Engineer: Which surface of the target does this nanobody cover? The target is a PTS EIIA type-2 domain-containing protein from Lacticaseibacillus.

Target sequence: MFALLKKQVLVNVELKDPSELTAIAKVASFAGEKLDLASQTLRSGFLASEASGARIVSGHIALTHASSPDVKKVEVVIVNFDAAIAWGENAQVDTVVGVIVPESADTDAAMQAVLGKLESWKA

Starting nanobody: EVQLVESGGGLVQAGGSLRLSCAASGSIRSIDFIGWYRQAPGKQRVVVASISNGGSTIYSNSVKGRFTISRDNAKNTVYLQMNSLKPEDTAVYYCWLLDEDDNHYWGQGTQVTVSS

This is the structural model for those sequences.
Amino acid sequence: MFALLKKQVLVNVELKDPSELTAIAKVASFAGEKLDLASQTLRSGFLASEASGARIVSGHIALTHASSPDVKKVEVVIVNFDAAIAWGENAQVDTVVGVIVPESADTDAAMQAVLGKLESWKA
Amino acid sequence: EVQLVESGGGLVQAGGSLRLSCAASGSIRSIDFIGWYRQAPGKQRVVVASISNGGSTIYSNSVKGRFTISRDNAKNTVYLQMNSLKPEDTAVYYCWLLDEDDNHYWGQGTQVTVSS
């Protein structure tokens, strides 16, 4: 199920006004464009994920999720920014990983699978 | 250009209530989200609550059940009703707005201080 995770990657992104909010908006727009999804639904999901608590991986990667009725499988987008972005209370990140989860799927399982893949992909 | 003006902050005892308002003015286009971040002393801004153009609400876990976000579209105003306030809620509260063209705007912030 999650063994065939694919990712869409955007690198060297410049934000005019870097913040958690503008980074989320950019990630949602990229995912919406690449996966033919409504970016507003993704922004809502990513904001809700962050409202429940920031998840920082390897000290510089924010991991966030959104549910979508329009995906059949877990989709992953990775956006790398050209500057550090304040994230949550204390973190600085340069990369946001957005996990788009089918409404029928277990979000926790999807997030764990992506965490495992991130460690493999980083190397 | 959009301008956001917060009001309603102040000093209040723990257990008390405050209502924050954020009035949006200027060339307001389609709003995607409008809401509140807060910045506690020595910390970065974190999300508190938001409401989408469709009326869906989001709350941080720390305020869920105590805070209520609402909006008055006729006045281009969003409100944050804050009940059962705790000293941990002490922060500068910033109104923010994201439009459907990914432009974002921040207010100047309003101080909320909750004393024990």

Analyst: It covers a mostly helical face and the neighboring loops, with a hydrophobic patch at target L21 and L47 bordered by charged residues such as E20 and R43. The binder's CDRs meet this face, while its framework also reaches the target loop around E89. Numbering is sequential along each chain, with no antibody scheme. All structures and binding effects here are computed, and none has been tested experimentally.

Engineer: What does F33D do in the binder's CDR1?

Analyst: It is predicted to boost binding greatly and becomes the current lead. The phenylalanine rests against target S44, whereas the aspartate forms a salt bridge with target R43. A carboxylate probably suits this polar spot better than an aromatic ring, even though binder D32 loses its contacts with target Q40.

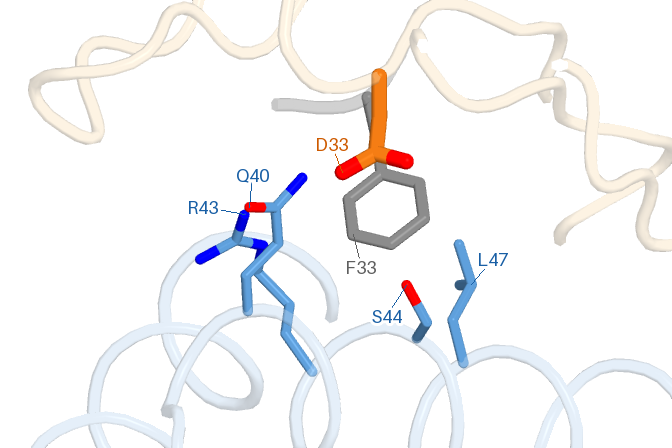
F33D is shown near target Q40, R43, S44 and L47, with the old side chain gray, the new one orange and target residues blue. Here and below, any dashes link polar atoms that lie close in one sampled model; the discussion ignores those that don't recur across predictions.

Engineer: How about I58V/W96H, in CDR2 and CDR3?

Analyst: That design is a much poorer predicted binder. Valine keeps target L47 and A48 but no longer reaches S44. Histidine keeps target L21 but loses L47, and binder Y37 loses its hydrogen bond to target E20. A smaller, more polar ring may cover the leucines poorly, though this pair alone cannot assign blame.

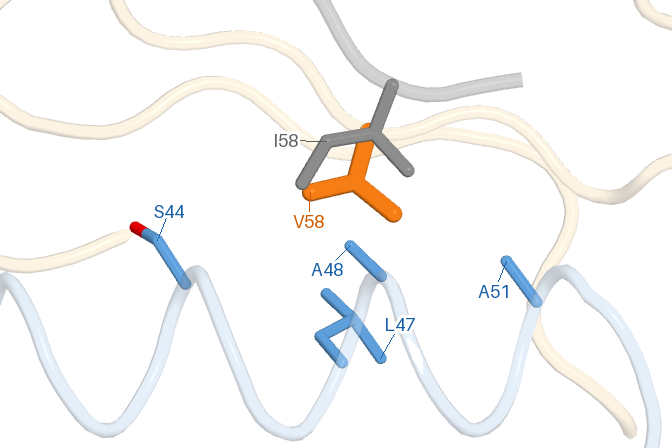
I58V is shown with target S44, L47, A48 and A51.

Engineer: And S50P/Y59R, both in CDR2?

Analyst: Predicted binding diminishes sharply. Proline turns a glancing contact with target L47 into packing, and arginine gives up the tyrosine's faint touch on target A51. Binder V47 and I58 both lose target L47. Proline might distort the strand, but its effect cannot be separated from the arginine's.

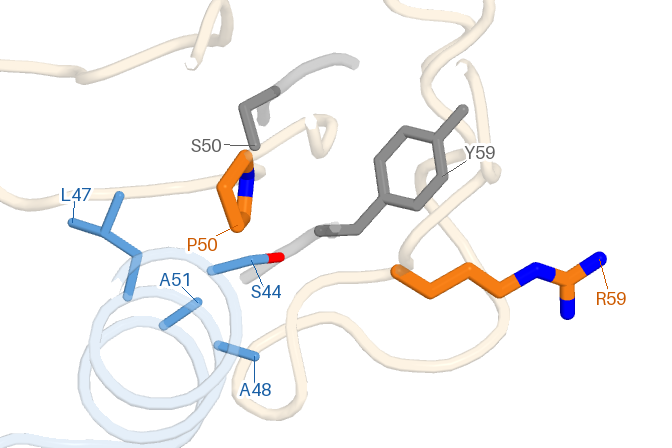
S50P/Y59R is shown with target S44, L47, A48 and A51.

Engineer: What does I58V do by itself?

Analyst: Predicted binding is essentially unchanged, so the current lead stays. Valine again covers target L47 and A48 without S44, making that contact look dispensable. This points to W96H as the likely cause of the earlier pair's drop.

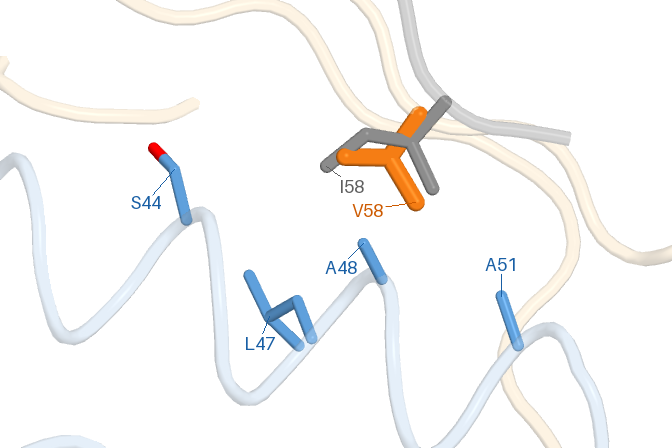
I58V is shown beside target S44, L47, A48 and A51.

Engineer: What about W96M/H104T in CDR3?

Analyst: It is predicted to diminish binding severely. In the current lead, the tryptophan spans target L21 and L47, and the histidine lies against target L21 and T22. The variant has no reliable modeled pose, so its contacts are unknown. Losing the broad indole surface is a plausible cause.

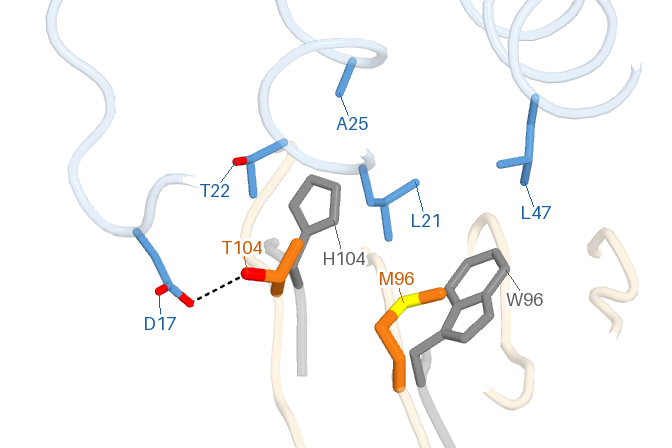
W96M/H104T is shown with target D17, L21, T22, A25 and L47.

Engineer: How does S56T/N103D/H104L fare?

Analyst: It is a better predicted binder and becomes the current lead. Binder position 56, in CDR2, makes no consistent contact before or after. In CDR3, the aspartate forms a salt bridge with target K16, where asparagine had no stable partner, and leucine takes over the histidine's packing on target L21 and T22. The new charge pair is an appealing explanation, but no replacement is isolated.

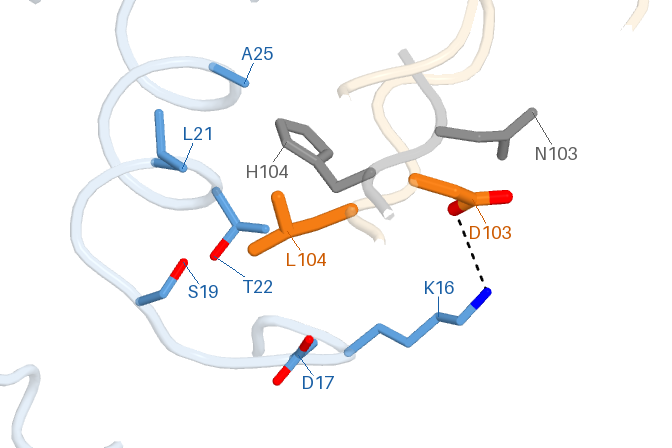
N103D and H104L are shown with target K16, D17, S19, L21, T22 and A25.

Engineer: What happens with larger CDR2 side chains, S50L/I58Y?

Analyst: The prediction hardly moves, and neither is kept. Leucine settles against target L47, which serine only brushed, while tyrosine retains just A48 of the isoleucine's target partners. Binder D33 gains a hydrogen bond to target S44, but framework Q44 and N61 lose backbone hydrogen bonds to the target. Gains and losses may cancel.

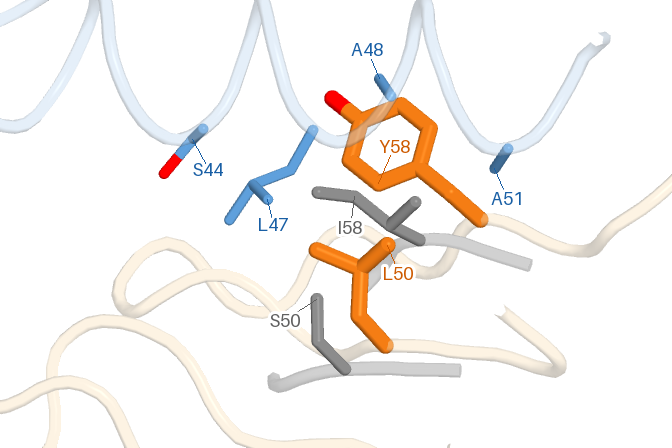
S50L/I58Y is shown with target S44, L47, A48 and A51.

Engineer: And I58V/D102F?

Analyst: This is a poorer predicted binder. Valine sheds target S44 as before. In CDR3, phenylalanine keeps target A25 and adds S29, but lacks the aspartate's salt bridge to target R43. Since I58V alone is neutral in an earlier lead, D102F is the likelier cause, perhaps because a bulky ring fits this polar edge badly.

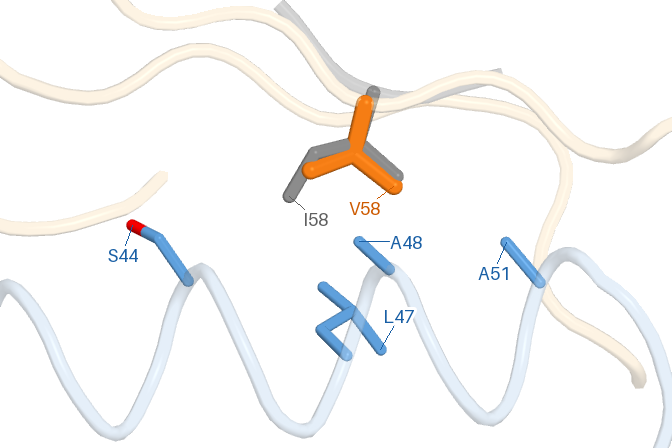
I58V is shown against target S44, L47, A48 and A51.

Engineer: What do you see for S50K/S52N in CDR2?

Analyst: There is no appreciable change in predicted binding, so the current lead stands. Lysine reaches further than serine, lying along target L47 and hydrogen bonding to target S44. Asparagine, like the serine it replaces, only grazes target Q40 and S44. The added contacts may merely repay the cost of confining a flexible, charged side chain.

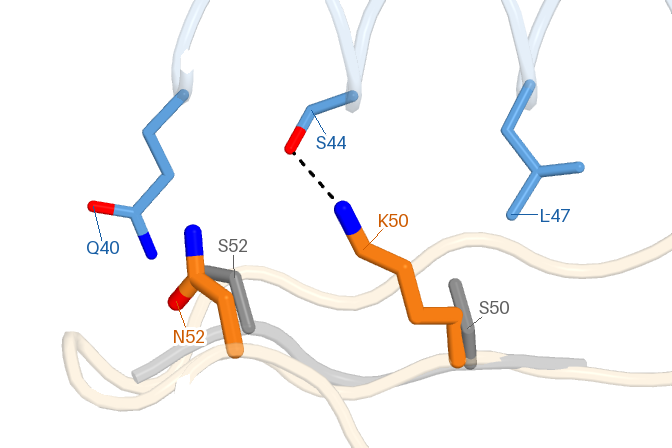
S50K/S52N is shown with target Q40, S44 and L47.

Engineer: What about D32N/D102N, which removes acids from CDR1 and CDR3?

Analyst: The pair is predicted to boost binding and is carried forward as the current lead. Both aspartates lose their salt bridges to target R43. Binder N32 packs against that arginine instead, N102 stays on target A25, and D33 adds packing to its own bridge with the arginine. Clustered acids may repel one another, so neutral neighbors could let D33 pair more favorably.

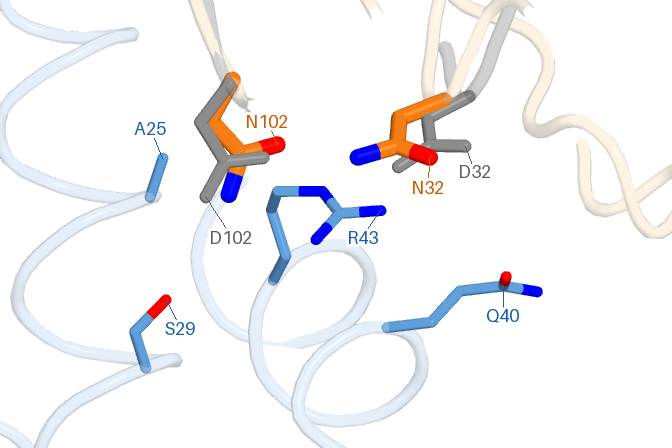
D32N/D102N is shown with target A25, S29, Q40 and R43.

Engineer: Then what does D33I do?

Analyst: It diminishes predicted binding. The aspartate's salt bridge and packing with target R43 give way to weak brushes with target R43, S44 and L47. Binder N32 and N102 pick up hydrogen bonds to the arginine, but these neutral partners apparently cannot replace the charge pair.

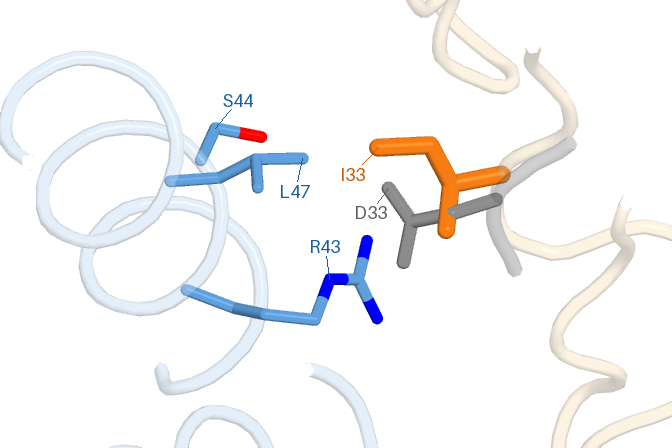
D33I is shown with target R43, S44 and L47.

Engineer: How does G54S/L104T compare?

Analyst: It comes out a poorer predicted binder than the current lead. In CDR2, glycine skims target Q40, while serine has no lasting contact. Threonine keeps the leucine's contact with target T22 but loses L21. Binder Y37 also loses that leucine, and N32 loses target R43. These contacts do not establish which replacement is responsible.

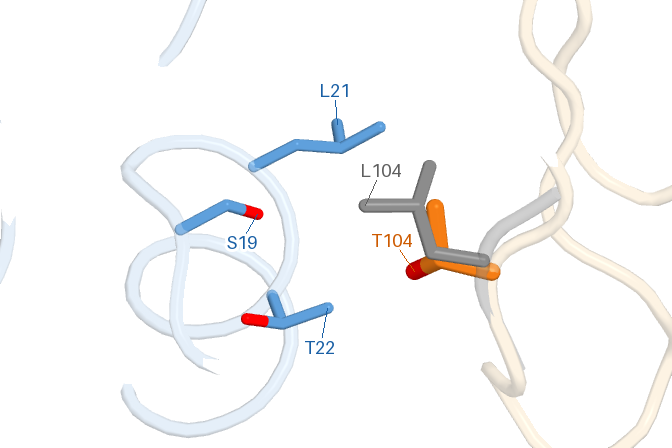
L104T is shown with target S19, L21 and T22.

Engineer: And restoring starting residues with D33F/N102D/L104H?

Analyst: Predicted binding falls steeply. Phenylalanine lies against target R43 and S44 without a salt bridge. Binder D102 bridges to the arginine and hydrogen bonds to target S29, while histidine trades target L21 for D17 and keeps T22. Although the effects are mixed, an acid at binder 102 appears to be no substitute for one at 33.

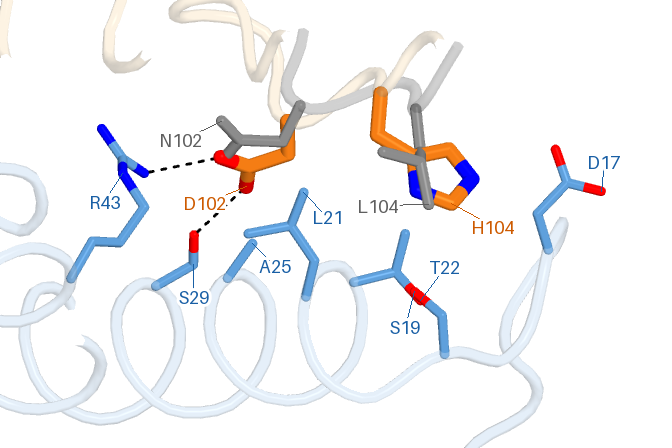
N102D and L104H are shown with target D17, S19, L21, T22, A25, S29 and R43.

Engineer: What about L104I alone?

Analyst: It leaves predicted binding about the same and is not adopted. Isoleucine preserves the packing on target L21 and T22 and adds D17, while binder D33 loses some packing on target R43. Similar size and hydrophobicity probably make the two isomers interchangeable here.

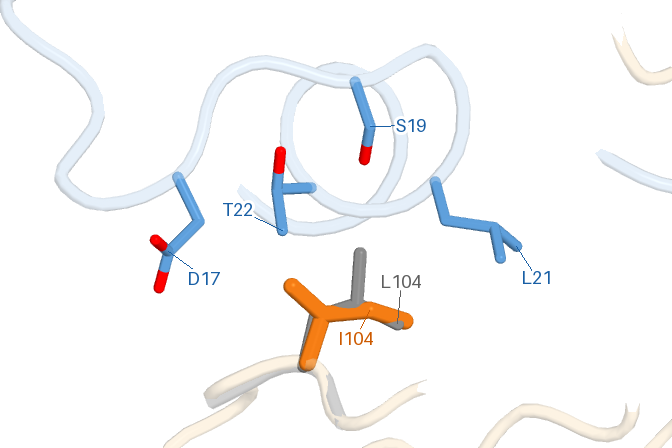
L104I is shown with target D17, S19, L21 and T22.

Engineer: What does adding negative charge with N102D/L104E do?

Analyst: It is predicted to diminish binding. The aspartate regains a salt bridge to target R43. Glutamate leaves target L21, keeps T22, hydrogen bonds to S19 and sits against D17. Binder Y37 and V47 also lose contact with the target's leucines. Repulsion from target D17, or renewed crowding of acids around the arginine, could outweigh the new bonds.

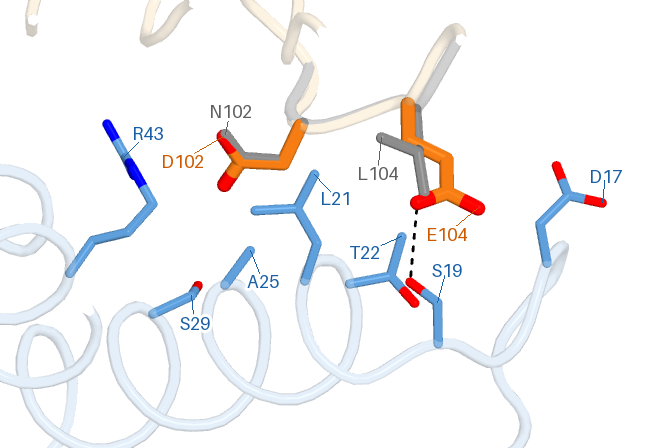
N102D/L104E is shown with target D17, S19, L21, T22, A25, S29 and R43.

Engineer: And N102Q/D103E/L104I in CDR3?

Analyst: The result is a poorer predicted binder. Glutamine exchanges the asparagine's packing on target A25 for glancing contacts with target A25, K26, S29 and S39. Glutamate retains the bridge to target K16, and isoleucine retains target L21 and T22. Binder N32 and D33 lose packing on target R43. With L104I neutral alone, one or both lengthened side chains probably fit less well.

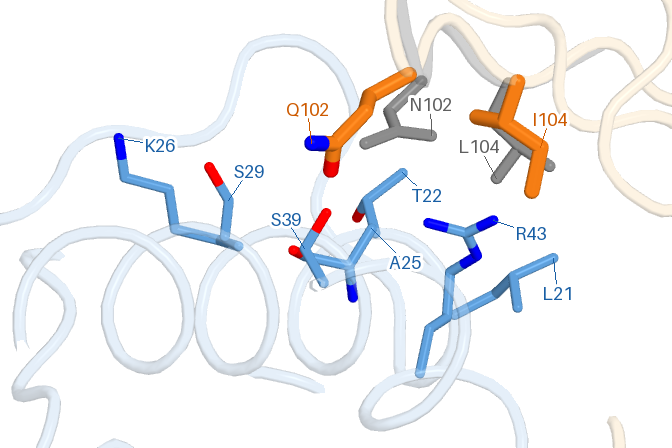
N102Q and L104I are shown with target L21, T22, A25, K26, S29, S39 and R43.

Engineer: How does D33A/L104F do?

Analyst: It is a far poorer predicted binder. No dependable pose emerges, so new contacts cannot be described. Alanine removes the carboxylate that pairs with target R43, a likely cost given D33I. Phenylalanine might also be too bulky for the leucine's place beside target L21 and T22.

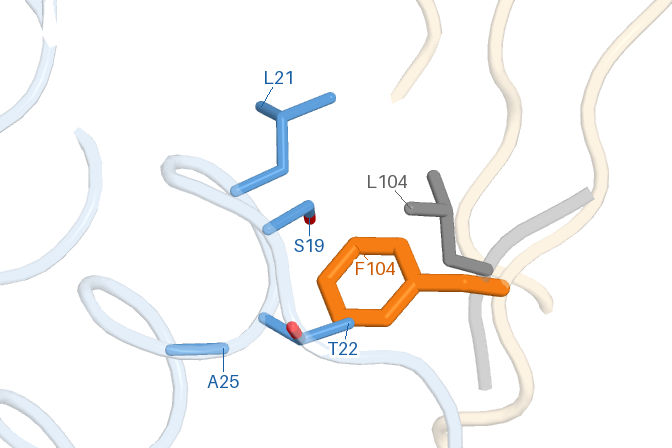
L104F is laid onto the current lead's pose, with target S19, L21, T22 and A25.

Engineer: What about a small polar residue there, L104S?

Analyst: Predicted binding holds roughly steady, and the current lead remains. Serine only skims target D17, L21 and T22. Binder Y37 loses target L21, while binder L98 gains it, perhaps compensating. The leucine's packing therefore seems optional, which suggests that lost packing at binder 104 does not by itself explain the G54S/L104T result.

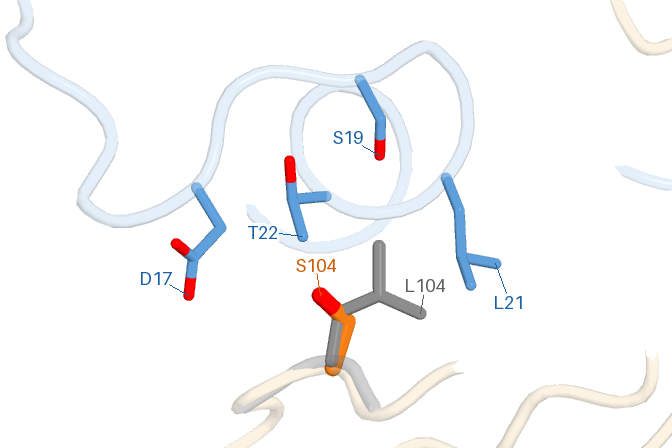
L104S is shown with target D17, S19, L21 and T22.

Engineer: And W96Q/L104M?

Analyst: Together they are predicted to diminish binding drastically. The complex cannot be modeled with confidence, leaving the new contacts unknown. Binder position 104 tolerates both isoleucine and serine, so the likelier cause is replacing the tryptophan over target L21 and L47 with a smaller, polar glutamine.

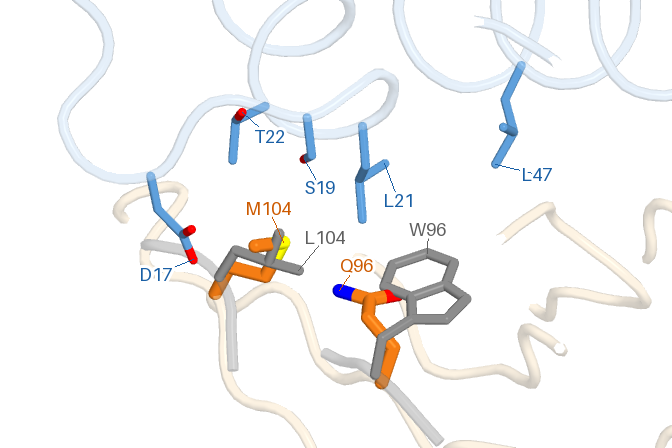
W96Q/L104M is shown with target D17, S19, L21, T22 and L47.

Engineer: Which design is best overall?

Analyst: It is the one carrying D32N/F33D/S56T/D102N/N103D/H104L, a far better predicted binder than the start, with a confidently modeled interface.

Final nanobody: EVQLVESGGGLVQAGGSLRLSCAASGSIRSINDIGWYRQAPGKQRVVVASISNGGTTIYSNSVKGRFTISRDNAKNTVYLQMNSLKPEDTAVYYCWLLDEDNDLYWGQGTQVTVSS

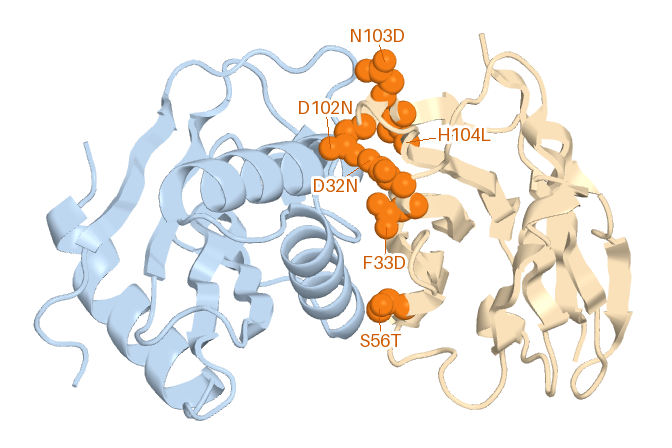
The final complex is shown with the target pale blue, the binder pale orange and side chains that differ from the start as orange spheres.

Engineer: So what does this target want from a binder?

Analyst: The predictions favor an aspartate at binder 33 facing target R43, with neutral asparagines at binder 32 and 102. They also favor tryptophan at binder 96 across target L21 and L47. Every design replacing it has much weaker predicted binding, although each carries another replacement too. An aspartate at binder 103 complements target K16, but its separate benefit is unresolved.

The framework supplies much of the remaining interface. Binder Y37 hydrogen bonds to target E20, binder K43, Q44 and V46 hold the loop around target E89, and binder V47 and N61 meet target A51. These positions are never varied, so their importance is inferred from contacts alone.

There is more freedom at binder 58, which accepts isoleucine or valine, and at 104, which accepts leucine, isoleucine or serine. The predictions argue against hydrophobic residues at binder 33 and smaller ones at 96. With less certainty, they disfavor bulky or longer side chains at 102, extra acids around target R43 or D17, and the S50P/Y59R pair in CDR2.